# Reshaping a minibinder around a target methionine

A methionine juts from a helix of our target, a restriction endonuclease type II-like domain-containing protein. A 68-residue minibinder surrounds it with side chains from its strands and a loop.

Target sequence: MRLSLAEAKRLGLKIAAATPAARSTAGRGRKGRMPEDVLWMSVRASYPEAVREYQGAVPGRRFRIDVALVDEKIAIECDGWQYHGKFKSAHETDRERQNLLAVAGWLILRFTSGQIFKDLSGVSATIDAAVQQRRALL

Starting binder: MEILDIRVNGKITLIAPVEREEEVPAALQELLDRLSELVGDDAEVKIRILKDDSPLGGFIVATAAEEQ

The predicted pose of the binder on its target:
């Protein structure tokens, strides 16, 4: 939907007036926002085909990708403190996972929570560049 | 409310997460007010409401050309 901001604000006021129960989001069941949720929203906003928590990248394995662009084979992940590797044995498993994803043709992009929370524009620009590169190779 | 701000290629994208449908009008109003402060009332905006099949719920996306 494309409107001027003035028109959109008038439309939004009519919707708000017609929805008597919904005026405040302050204090409602506030949850801490996880970096993978922020990453998901940013990717999904630009790429409707994005898949969250995708497990189909390596047949026969249950590797979970935080956000996947399946047609482009781009794996986008929040890295550094997640369930992927909290212990030494998880480091060895993560190397195998990364190698198997690479062999299956996946481009792996990893971003820290700091990048996601403090430089989401840079994260999004990097993802956009990767998408353009992969689509140009078709 | 916590709003994501993405600025890439001369475009501003604001994203507001919403957990329940009743939150949509207030979240939309805040997005439009913030975007208007950044780019002015005459700027064209594209609005999308995205339903998320995960426990996150949904979110509203508003996009306009960056004015600078």

That methionine is M41, and its neighbours on the target include R33, W40 and R44. The binder also pairs backbones with the target's N-terminal segment and rests its helix against target L5.

All structures and binding effects here are computed, and none has been tested experimentally. At each step, a script makes replacements in the template, the best design so far.

## Step 1: R20W/V45Y

How does R20W/V45Y change binding? It leaves predicted binding about as is, so the template stays.

Binder W20 reaches target T25. Binder Y45 lies along target L3, S4 and L5 but loses valine's backbone hydrogen bond to L3, and binder I47 loses its bond to target M1. Gains and losses may cancel.

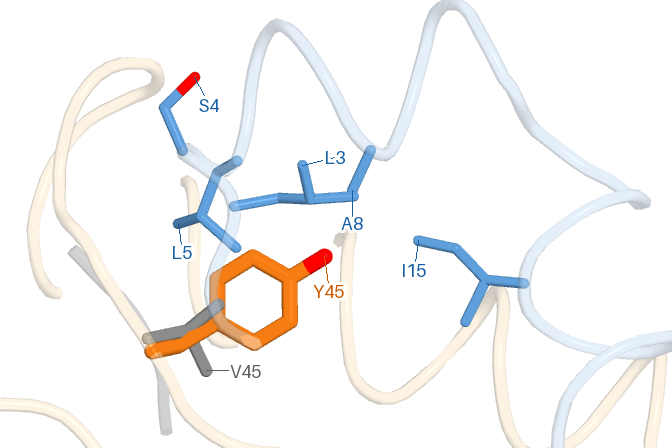
V45Y, with the old side chain gray, the new one orange, and target L3, S4, L5, A8 and I15 blue. Throughout, dashed lines are the polar contacts of just the one model drawn; the text counts only contacts that most of the models share.

## Step 2: E44D/D53E/L56R

If E44D/D53E/L56R were the only difference from the template, would binding remain the same? No, it is predicted to increase, and this becomes the template.

Binder D53 had no steady partner, whereas the longer E53 forms a salt bridge with target R44 and a backbone hydrogen bond to W40. That may outweigh binder D44 slipping off target R2, and binder R56 trading leucine's contact with M41 for a spot near the target's like-charged R33. No replacement is tested alone.

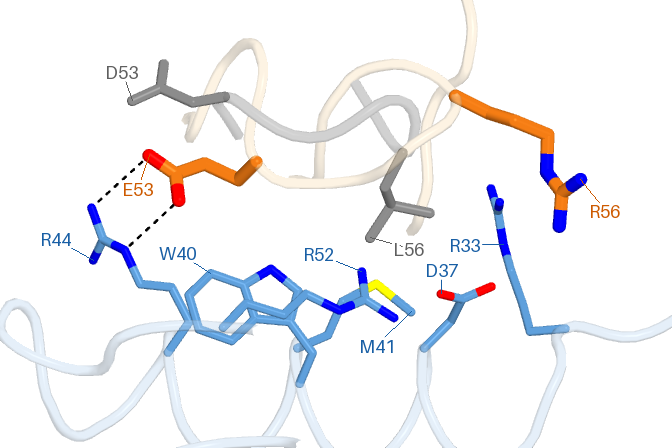
L56R and D53E with target R33, W40, M41 and R44.

## Step 3: R7A/E53D

Should R7A/E53D go into affinity maturation? No, it is predicted to undermine binding severely.

Binder position 7 keeps its backbone hydrogen bond to target S121. Shortening binder E53, however, removes its links to target W40 and R44, suggesting that glutamate's reach matters here, though R7A may share the blame.

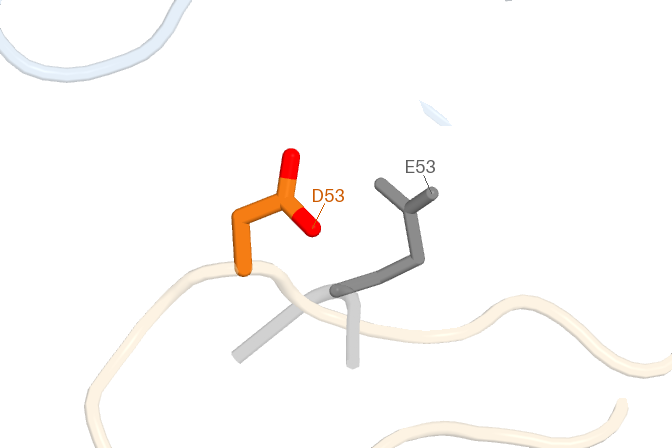
E53D, with the old binder laid onto the new pose and no target residue close enough to draw.

## Step 4: L32K/D41K

Would L32K/D41K be expected to raise or lower binding? Neither, most likely, and the template is retained.

Binder L32 nestled against target L5, A8 and K9, while binder D41 bonded to the backbone of L5 and A6 and paired with K9. Neither lysine finds a steady partner, and the binder shifts. The contacts don't explain why this costs so little.

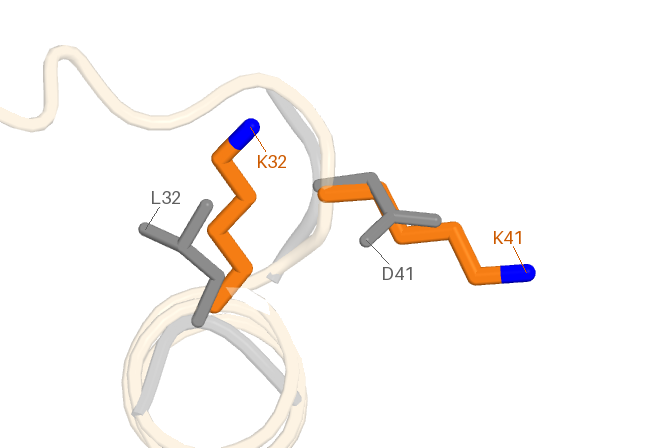
L32K and D41K, with the old binder laid onto the new pose and no target residue within drawing range.

## Step 5: D5E/R48V/F59Y

Is D5E/R48V/F59Y bad news for binding? Yes, predicted binding suffers badly.

In the template, binder R48 hydrogen-bonds to the backbone of target A45, binder F59 covers target M41 and R44, and binder D5 grazes target S121. Valine cannot supply arginine's side-chain bond, but the variant cannot be placed reliably, so the cause is uncertain.

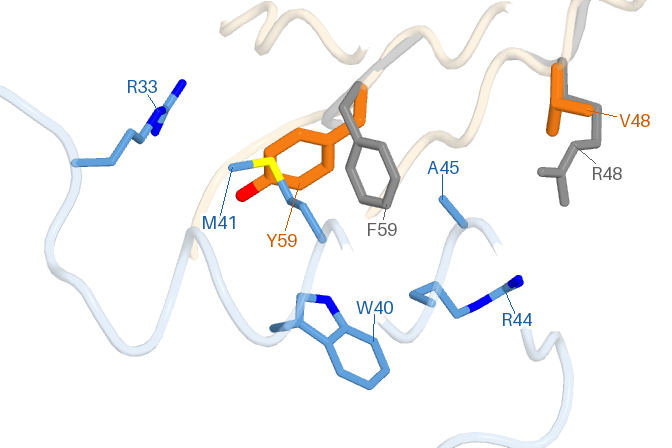
F59Y and R48V laid onto the template's pose, beside target W40, M41, R44 and A45.

## Step 6: P17K/E19Q/S36K

Would swapping the template for P17K/E19Q/S36K improve our hit? No, it is a large predicted setback.

Binder K17 keeps proline's contact with target M41 but loses R33, perhaps through charge repulsion. Binder positions 19 and 36 lose their faint contacts, the pose moves, and binder D41's backbone bond to target L5 breaks.

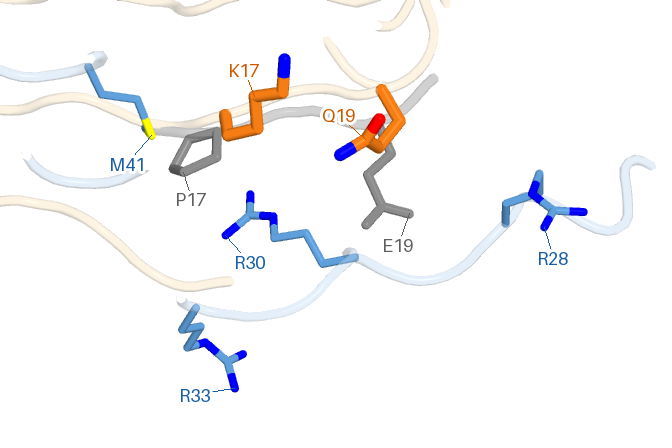
P17K and E19Q with target R28, R30, R33 and M41.

## Step 7: E19M/L32E/L35Y

What does E19M/L32E/L35Y do to binding? It sharply erodes it in the model.

Binder L32 and L35 both leaned on target L5. Now the binder shifts, with E32 meeting target M1 and Y35 left unpartnered, while position 19 still skims target R33. Since step 4 tolerated losing L32, the replacement at 35 is a reasonable suspect.

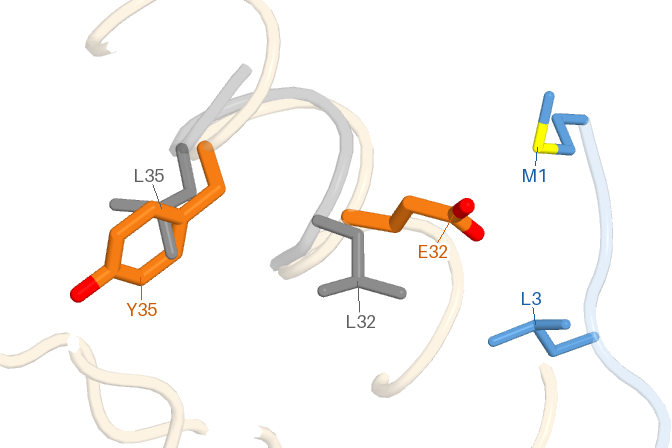
L32E and L35Y near target M1 and L3, with the old binder laid onto the new pose.

## Step 8: E2F/D33L

With only E2F/D33L changed, would binding hold steady? No, it is predicted to fall steeply.

Binder E2 brushed target K31 and R33, and binder D33 formed a salt bridge with target K9. Removing both acids may spoil the charge match, though there is no trustworthy pose to inspect.

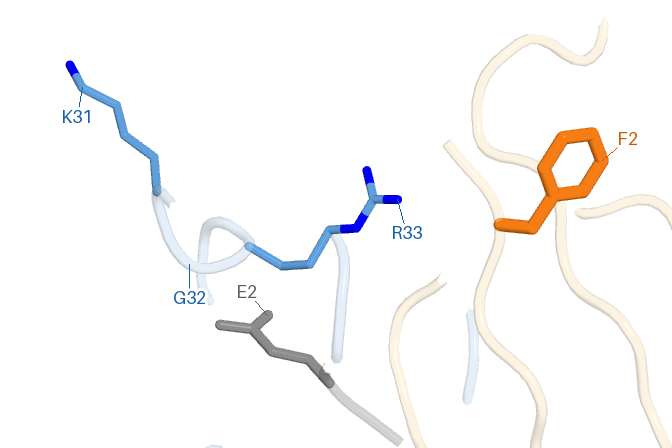
E2F laid onto the template's pose, beside target K31, G32 and R33.

## Step 9: D33E/A43Y/D44I

Does D33E/A43Y/D44I belong in affinity maturation? It is optional, since predicted binding seems unaffected, and it is not carried forward.

Binder E33 gives up the salt bridge to target K9, while binder Y43 preserves the backbone bond to target L5. Binder I44 fits against target R2, L3 and S4 more closely than aspartate did, possibly compensating.

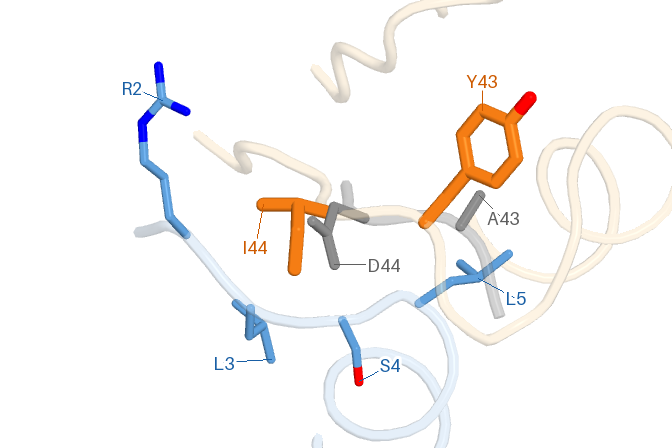
A43Y and D44I with target R2, L3, S4 and L5.

## Step 10: P17Y/V24I

Relative to the template, should we expect P17Y/V24I to raise or lower binding? Raise it, most likely, and this variant becomes the template.

Like proline, binder Y17 touches target R33 and M41, but its aromatic ring may suit arginine and methionine better, and tyrosine favors strands. Binder position 24 stays off the target, though an indirect contribution is possible. Elsewhere, binder R48 gains a hydrogen bond to target S46's backbone and contact with P48, and binder K51 gains a backbone bond to target R44.

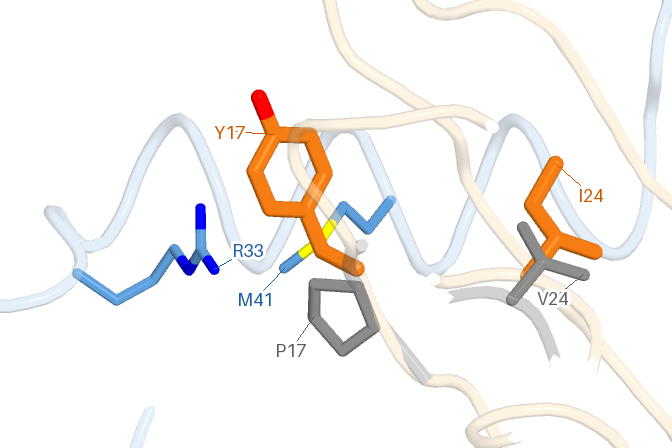
P17Y and V24I with target R33 and M41.

## Step 11: A26S/K51P/F59Y

Does A26S/K51P/F59Y spell trouble? Yes, modelled binding suffers greatly.

Binder F59 has no steady contact in this template, whereas Y59 hydrogen-bonds to target W40 and meets M41. Yet binder Y17 loses M41, and binder R48 loses target S46 and P48. Contacts at binder positions 26 and 51 are unchanged.

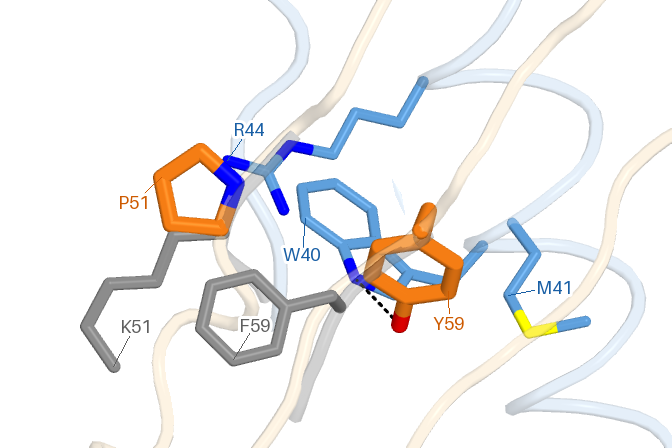
F59Y and K51P with target W40, M41 and R44.

## Step 12: A26S/K51P

Would A26S/K51P improve on the template? No, the prediction is a major setback, even without F59Y.

Binder S26 stays off the target, and P51 keeps the backbone bond to target R44. However, binder R48 releases target S46, and binder I60 leaves target M41 and R44. Proline may be distorting the third strand.

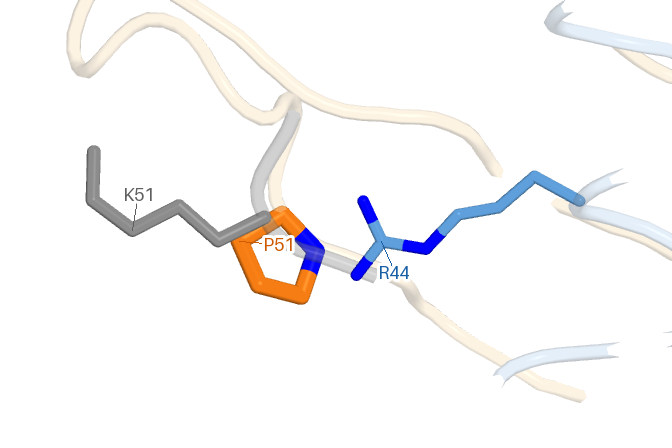
K51P with target R44.

## Step 13: A26S/F59Y

Briefly, how does A26S/F59Y affect binding? It erodes computed binding heavily.

Binder Y59 again reaches target W40 and M41, while binder D52 loses W40, I60 loses M41 and R48 loses S46. Tyrosine may displace useful contacts, although binder S26, still away from the target, could also contribute.

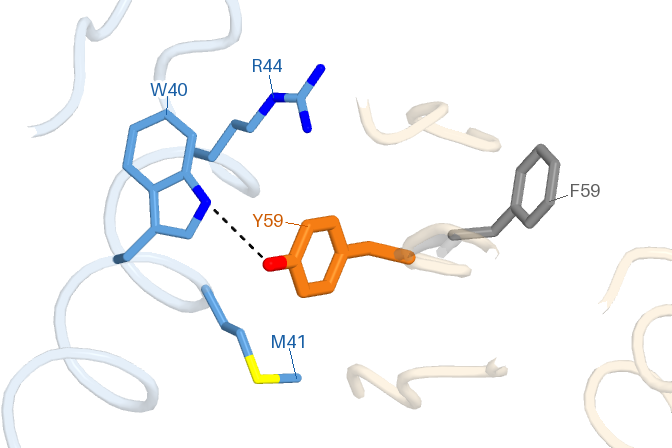
F59Y with target W40, M41 and R44.

## Step 14: F59Y/E66R

Would binding stay the same with F59Y/E66R? No, a large decrease is predicted.

Neither original binder residue has a steady target partner, and the variant's placement is too uncertain to interpret. Suspicion of F59Y grows, since it now fares poorly without A26S or K51P.

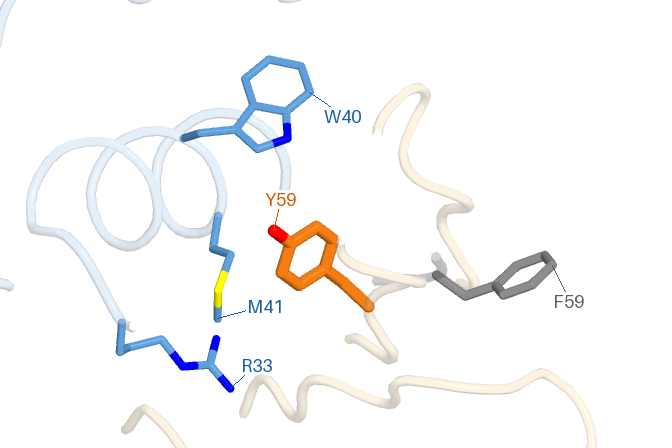
F59Y with target R33, W40 and M41.

## Step 15: K11R/K51P

Is K11R/K51P worth taking into affinity maturation? No, it seems to undermine modelled binding severely.

Binder position 11, previously unpartnered, now puts a positive charge near target R2. Binder P51 retains its bond to target R44, but binder R48 again loses target S46, and I60 loses M41.

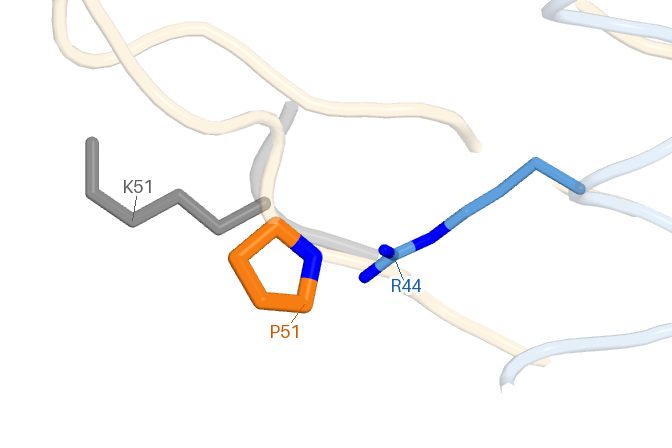
K51P beside target R44.

## Step 16: D5E/K51P/E66R

Which way should D5E/K51P/E66R move binding? Far down, according to the prediction.

Binder position 5 still grazes target S121, 51 still bonds to target R44, and 66 remains clear. The losses again fall at binder R48 and I60, consistent with an indirect effect of proline.

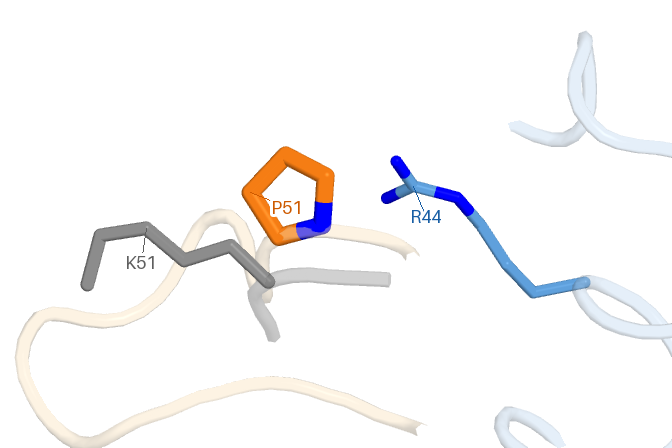
K51P and nearby target R44.

## Step 17: Y17E/D42L

Frankly, is Y17E/D42L bad news? Yes, expected binding drops a long way.

Glutamate removes the binder ring that lay against target R33 and M41, whereas binder D42 only skimmed target S4. Losing the ring is the likelier cause, but no dependable pose emerges to support that.

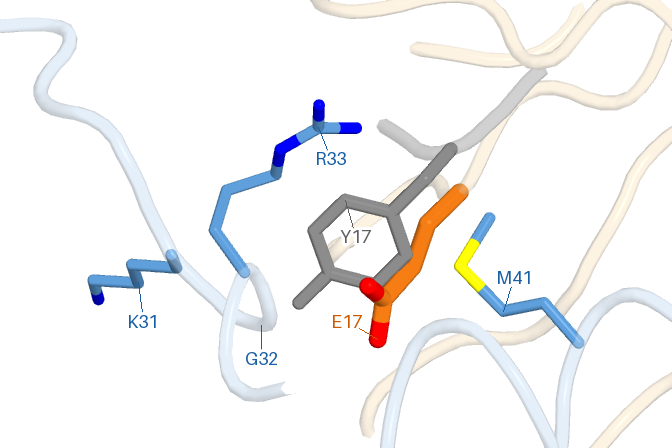
Y17E with target K31, G32, R33 and M41.

## Step 18: D5E/K51P

Would switching to D5E/K51P give us a better hit? No, it is a large computed setback.

Both binder positions keep their contacts, with target S121 and R44 respectively. Binder F59 picks up target W40, but that apparently cannot offset binder R48 losing S46 and I60 losing M41 and R44.

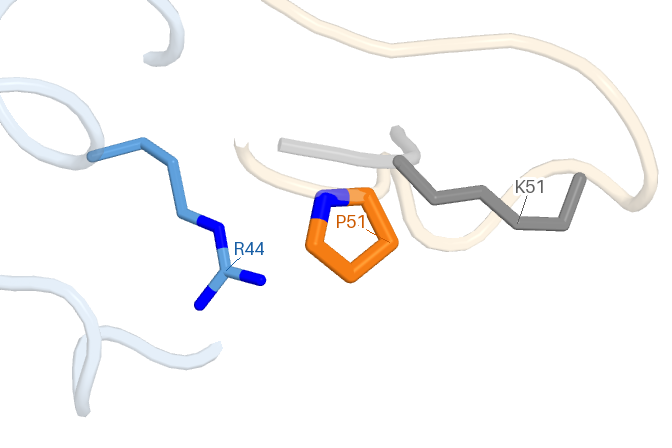
K51P alongside target R44.

## Step 19: K51P/E66R

How does K51P/E66R change binding? It is predicted to weaken it greatly.

Binder R66 makes no steady contact and P51 holds target R44, while binder R48 loses target S46 and P48, and I60 loses M41. K51P is never tested alone, but every combination containing it fares poorly.

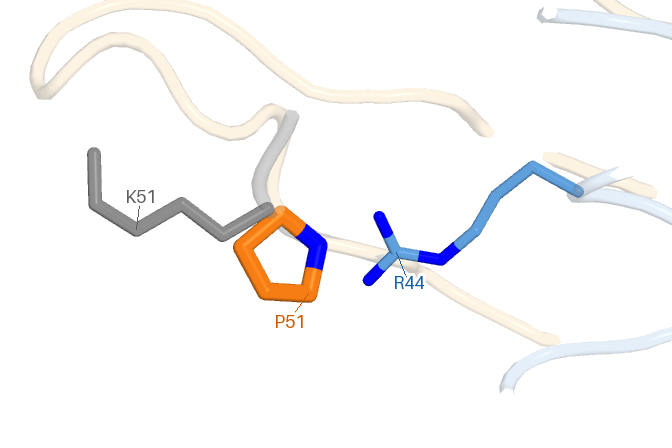
K51P next to target R44.

## The resulting design: P17Y/V24I/E44D/D53E/L56R

The best predicted design combines the replacements from steps 2 and 10, and its interface is modelled with confidence.

Final binder: MEILDIRVNGKITLIAYVEREEEIPAALQELLDRLSELVGDDADVKIRILKDESPRGGFIVATAAEEQ

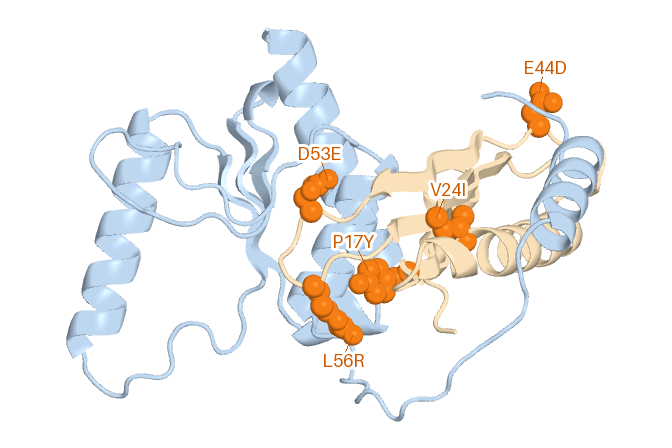
The final complex, with the target pale blue, the binder pale orange and side chains that differ from the start as orange spheres.

## What this target wants from a binder

The predictions favor nonpolar cover around target M41, supplied by binder L4, I15, Y17 and I60. At binder position 17, tyrosine accompanies a predicted gain, while lysine and glutamate accompany large losses. Binder I6 and V8 extend this surface toward target L120 and A125.

Around target W40 to S46, the models favor hydrogen bonds from binder R48, D52 and the backbone of K51. Glutamate looks preferable to aspartate at binder position 53, although its salt bridge to target R44 is not a steady feature of the final model.

At the target's N-terminus, binder D41, A43 and V45 provide backbone pairing, while L32 and L35 cover target L5. This region tolerates some replacements, though keeping leucine at 35 looks prudent.

The predictions argue against proline at binder position 51, tyrosine at 59, and making both 2 and 33 hydrophobic. Each warning is inferred from combined replacements. Overall, the models favor preserving binder R48's hydrogen bonds and the cover over target M41 above adding contacts at their expense.